Mutations in a nanobody designed against a Burkholderia immunity protein

The target was immunity protein 22 of a Burkholderia polymorphic toxin system, possibly a single domain of it. The site combined an acidic helical stretch, a strand and several loops, two of which carried aromatic residues. All structures and outcomes were computed rather than measured, with binding changes taken from how a structure prediction model scored each variant's interface. Both chains are numbered sequentially, without an antibody numbering scheme.

Target sequence: MEKANKVSVWVGKFTDDDDLTDYIENAYDENGDSFNQFRDDTGIDWFDDGFREADMLQPDLSLRENLVGFSWIDSFADVLILQLEAMRSADDNGLILLYNFQYENAESVRPASRVRFVGTFDFQT

Starting nanobody: DVQLVESGGGLVQPGGSLRLSCAASESKFKYYAMAWYRQGPGEQRELVAVITALGVTTYADSVKGRFTISRDNAKNMVYLLMSNLRPEDTAVYYCNRKSSGPWGQGTQVTVSS

Initially, binder CDR1 lay against target T21 and E25, with binder A33 on target G69. CDR2 met target F51, E53, F70, S71, W72 and Y99. In CDR3, binder R97 and K98 formed salt bridges to target D55, and R97 also to D17. Mutations always refer to the binder. Each variant was built on, and compared with, the best design so far, called the working design.

V56S in CDR2 with S100N in CDR3 was predicted to impair binding severely. Valine had packed on target S71 and W72, whereas serine reached only S71. Position 100 remained peripheral, and binder D1 approached the like-charged target D18. Losing nonpolar cover of the tryptophan was a plausible cost, although binder L54 now touched it.

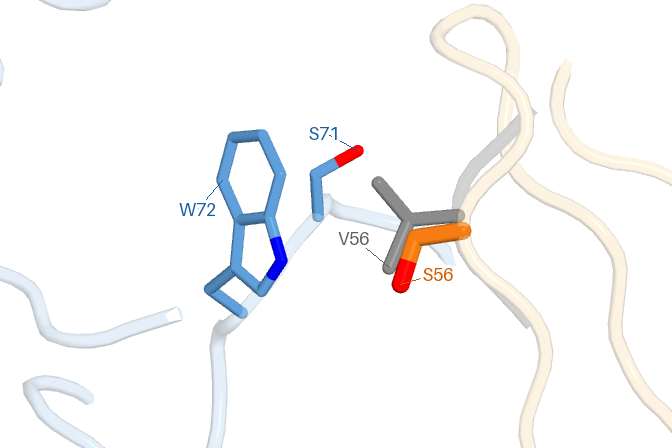
V56S beside target S71 and W72, with the old side chain gray, the new one orange and target residues blue. Only one of the repeated predictions is pictured each time, with dashes for its possible hydrogen bonds; only those that persist from model to model count as bonds in the text.

Y32V in CDR1, with S99D and S100R in CDR3, was inferior by the score. All three original residues had made little contact. Valine packed on target D55, aspartate stayed marginal, and arginine formed salt bridges to target D17 and D55. However, binder K98 lost its bridge to D55 and K28 its bridge to target D22, so the arginine may have displaced interactions as much as added them.

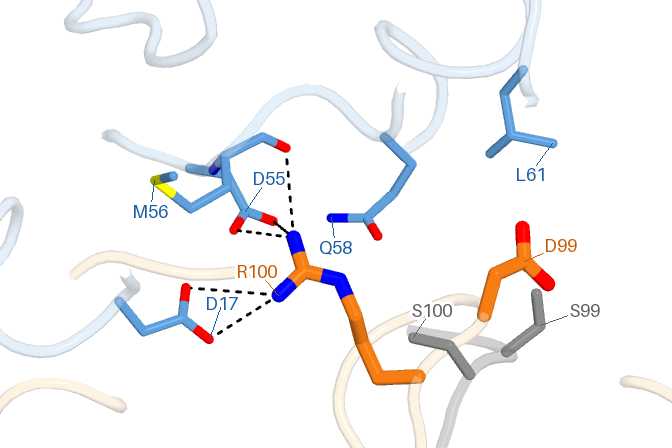
S100R and S99D near target D17, D55 and L61, with the old binder laid onto the new pose.

Y32N with V56T was computed to be strongly unfavorable. Asparagine gained hydrogen bonds to target A54 and D55, but binder R97 lost its bridge to D55 and K28 its bridge to target D22. Threonine hydrogen-bonded to target S71 and, like serine, gave up W72. Because threonine is about the size of valine, this suggested a need for nonpolar character at position 56.

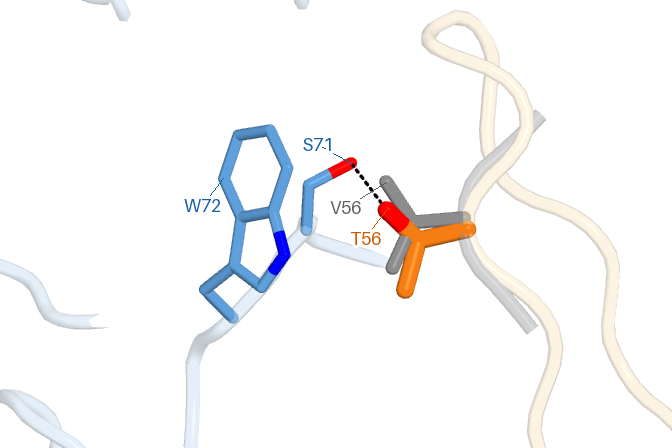
V56T beside target S71 and W72.

With Y31F in CDR1, L54Y in CDR2 and S100R, predicted binding was greatly reduced. Phenylalanine lacked the hydroxyl that had bonded to target E25, and arginine again bridged to target D17 and D55. Tyrosine 54 kept leucine's contacts with target F51, E53 and Y99 and added G50, S71 and W72. These broader contacts did not explain the decline.

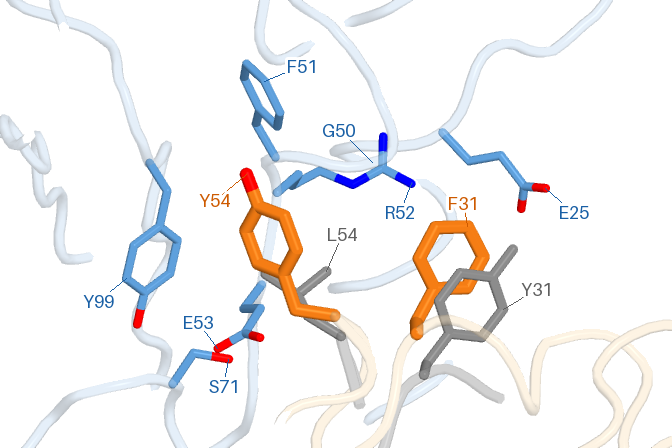
L54Y and Y31F among target E25, F51, R52, E53 and Y99.

Y31Q, Y32W and L54R together were predicted to be deleterious. Glutamine hydrogen-bonded to target T21 and E25, and tryptophan packed on target D17 and D55. Arginine 54 reached target G50 and W72 but lost Y99, while binder T52 lost its hydrogen bond to target E53. A charged group may have suited this partly aromatic patch less well than leucine.

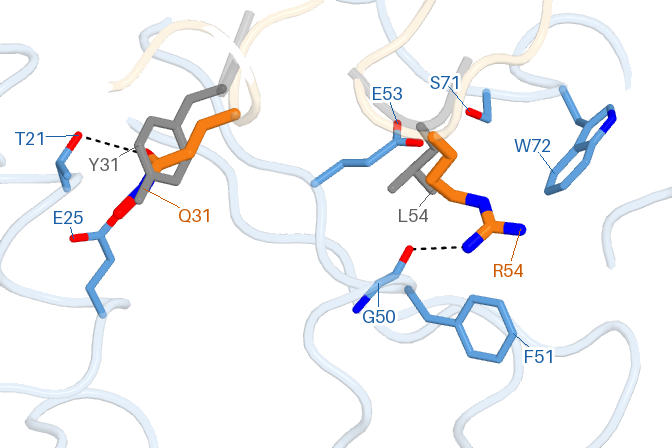
L54R and Y31Q near target T21, E25, F51, E53 and W72.

Y32D, T52L in CDR2 and S100G gave a variant that was far inferior by the score. No reliable binding mode emerged. Threonine 52 had hydrogen-bonded to target E53 and S71 while resting on F70, and leucine has no hydroxyl to make those bonds. Aspartate 32 might also have been repelled by target D17 and D55.

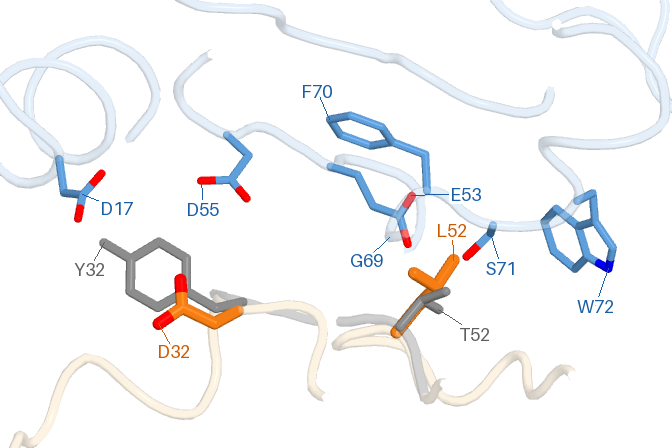
T52L and Y32D near target D17, E53, D55 and S71, with the variant laid onto the earlier pose.

After Y32R and T52S, predicted binding was essentially unchanged. Serine kept both hydrogen bonds to target E53 and S71 but no longer touched F70. Arginine, unlike the loosely engaged tyrosine, bridged to target D17 and D55, while binder R97 lost its bridge to D55. The two arginines appeared to compete for one acidic partner.

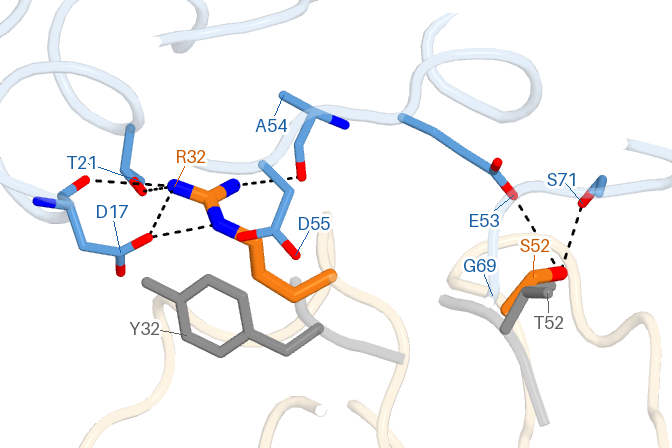
Y32R and T52S beside target D17, E53, D55 and S71.

K28N and Y31L, both in CDR1, were predicted to be neutral. Asparagine replaced lysine's salt bridges to target D18 and D22 with a hydrogen bond to D18 and kept contact with T21. Leucine stayed on target T21 but lost E25. These charged and polar contacts therefore seemed dispensable, and the starting nanobody remained the working design.

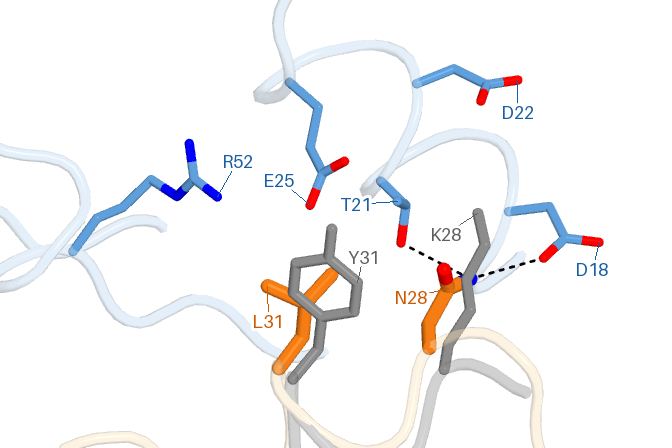
Y31L and K28N near target D18, T21, D22 and E25.

E26Y in CDR1, Y31Q and V56I were together predicted to improve binding. Position 26 had no stable contact before or after. Glutamine traded tyrosine's packing for hydrogen bonds to target T21 and E25, and binder K28 switched a salt bridge from target D22 to E25. Isoleucine stayed on target S71 and W72, where its extra carbon may have improved nonpolar packing. No mutation could be credited alone, and all three entered the working design.

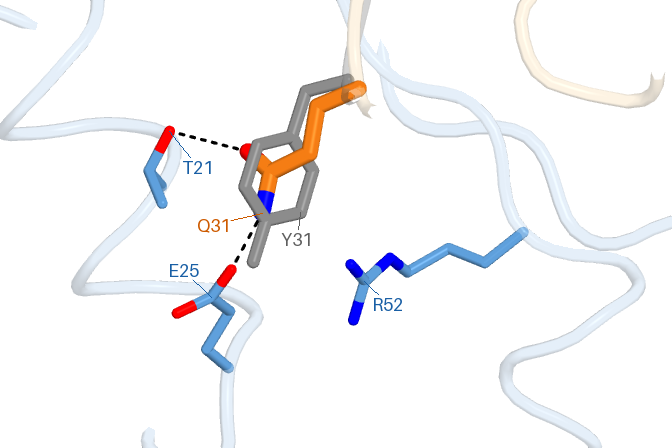
Y31Q near target T21, E25 and R52.

Y32N with T52H was computed to be highly unfavorable. The nanobody could not be placed with confidence. Y32N had allowed a defined complex in an earlier variant, so suspicion fell on histidine, whose ring may not have fitted where threonine bonded to target E53 and S71.

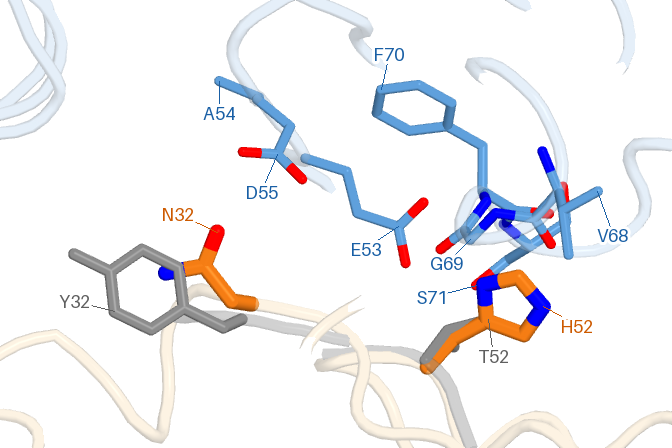
T52H and Y32N near target E53, D55, F70 and S71, with the variant laid onto the earlier pose.

Pairing Y32N with A33V in CDR1 sharply reduced predicted binding. Again the pose was uncertain. Alanine had sat directly on target G69, and such a close approach to the backbone may leave no room for a branched side chain. Since every variant containing Y32N fared badly, it may also have contributed.

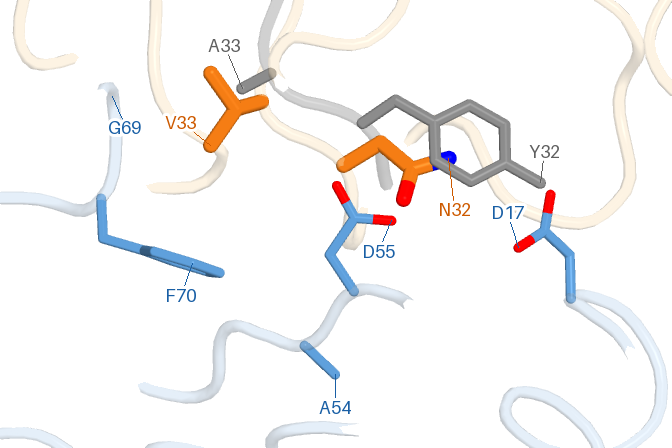
A33V and Y32N near target D17, D55, G69 and F70.

T52R, with R97L and S99R in CDR3, was predicted to be strongly deleterious. No dependable complex was obtained. The mutations removed both the threonine hydroxyl facing target E53 and S71 and the arginine bridging target D17 and D55, and either loss might have sufficed. Serine 99 had made no lasting contact.

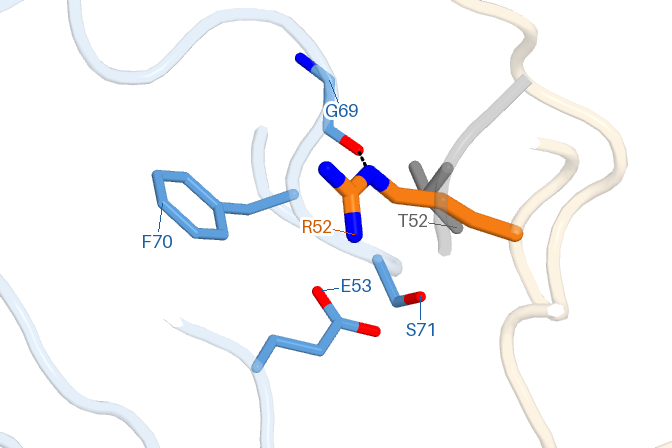
T52R beside target E53, G69, F70 and S71.

The CDR2 pair T52Y and I56F was markedly inferior by the score. Its binding mode was unresolved. Both original residues had packed on target S71, so two aromatic rings probably crowded that loop, and tyrosine's hydroxyl would lie too far out to mimic threonine's.

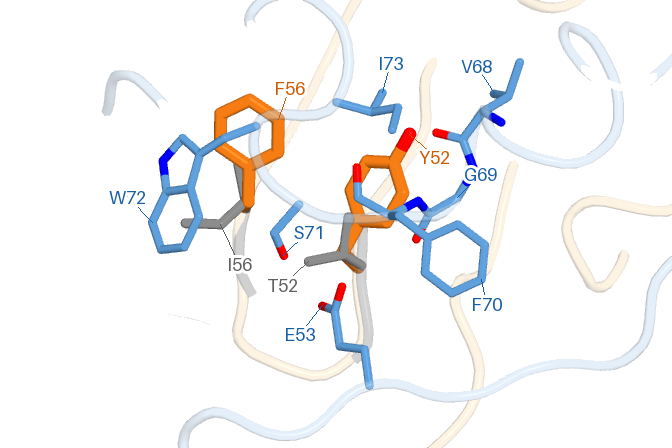
T52Y and I56F near target E53, F70, S71 and W72, with the variant laid onto the earlier pose.

Q31E with L54M was computed to be favorable. Glutamate exchanged glutamine's hydrogen bonds to target T21 and E25 for a salt bridge to target R52, despite lying near the like-charged E25. Methionine retained leucine's contacts with target F51, E53 and Y99 and added W72, perhaps because a flexible nonpolar chain adapts well to aromatic rings. Their separate effects were unknown, and both were carried into the working design.

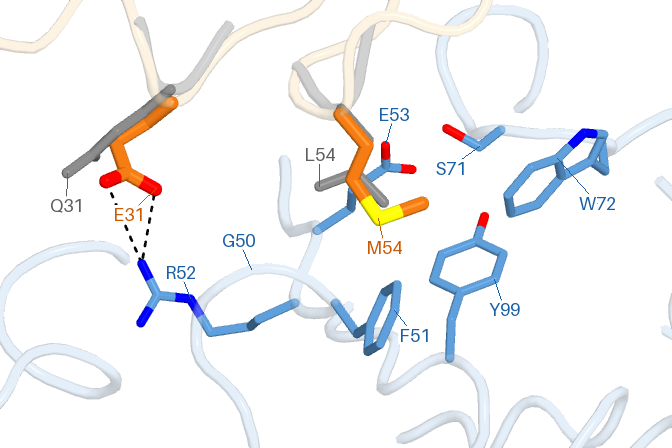
L54M and Q31E among target F51, R52, E53, W72 and Y99.

R97N with K98L in CDR3 was predicted to impair binding greatly. No credible pose remained. Arginine had bridged to target D17 and D55, while lysine had bridged to D55, packed on Q58 and L61, and bonded to the N66 backbone. Removing both positive charges probably left this acidic patch without a partner.

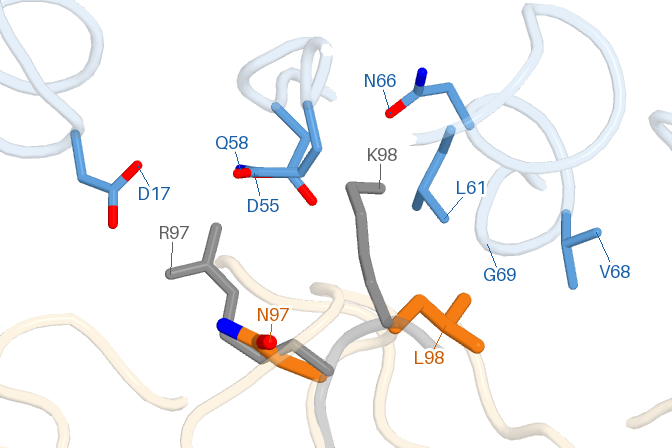
K98L and R97N near target D17, D55, Q58 and N66, with the variant laid onto the earlier pose.

With E31Y and M54T, predicted binding was reduced. Tyrosine packed on target T21 and R52 but could not form the salt bridge. Threonine hydrogen-bonded to target E53 and S71 yet lost F51, W72 and Y99, suggesting that polar contacts did not replace packing on those rings.

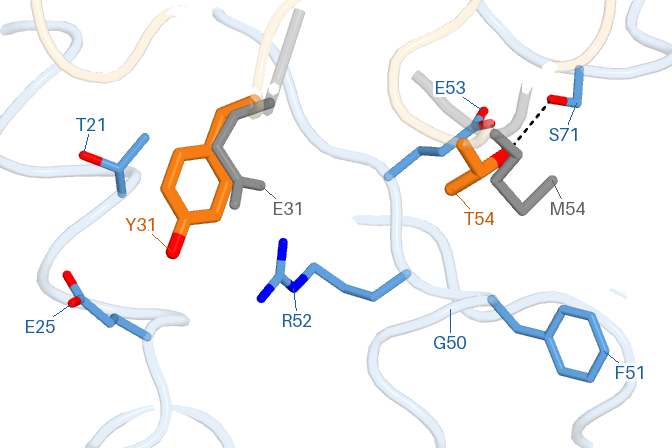
M54T and E31Y near target T21, F51, R52, E53 and S71.

The best design overall carried E26Y, Y31E, L54M and V56I. It was superior to the starting nanobody by the score, and its interface was predicted with confidence.

Final nanobody: DVQLVESGGGLVQPGGSLRLSCAASYSKFKEYAMAWYRQGPGEQRELVAVITAMGITTYADSVKGRFTISRDNAKNMVYLLMSNLRPEDTAVYYCNRKSSGPWGQGTQVTVSS

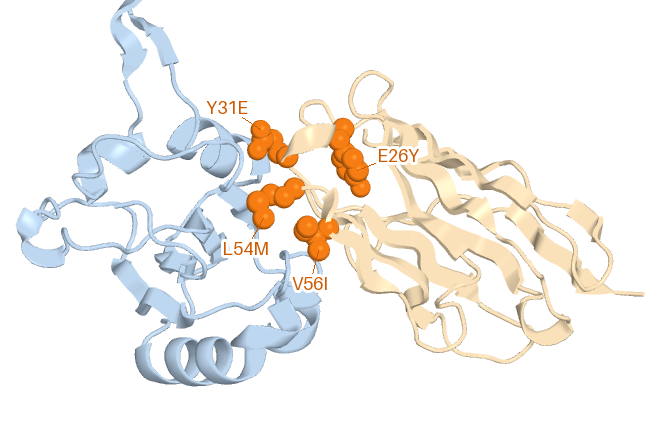
The whole final complex, with the target pale blue, the binder pale orange and side chains that differ from the start as orange spheres.

Because mutations were always combined, preferences at single positions remained inferences. In CDR2, the predictions favored a small hydroxyl side chain at binder position 52 for target E53 and S71, flanked by nonpolar, nonaromatic residues: methionine at 54 against target F51, W72 and Y99, and isoleucine at 56 against S71 and W72. They also favored keeping binder R97 and K98 opposite target D17 and D55, and binder A33 over target G69. Binder positions 28 and 31 were more tolerant, with glutamate at 31 pairing with target R52 in the best design. The predictions argued against larger residues at 33 or 52, polar or aromatic residues at 54 or 56, and removing the CDR3 positive charges, while extra arginines aimed at target D55 brought no predicted gain.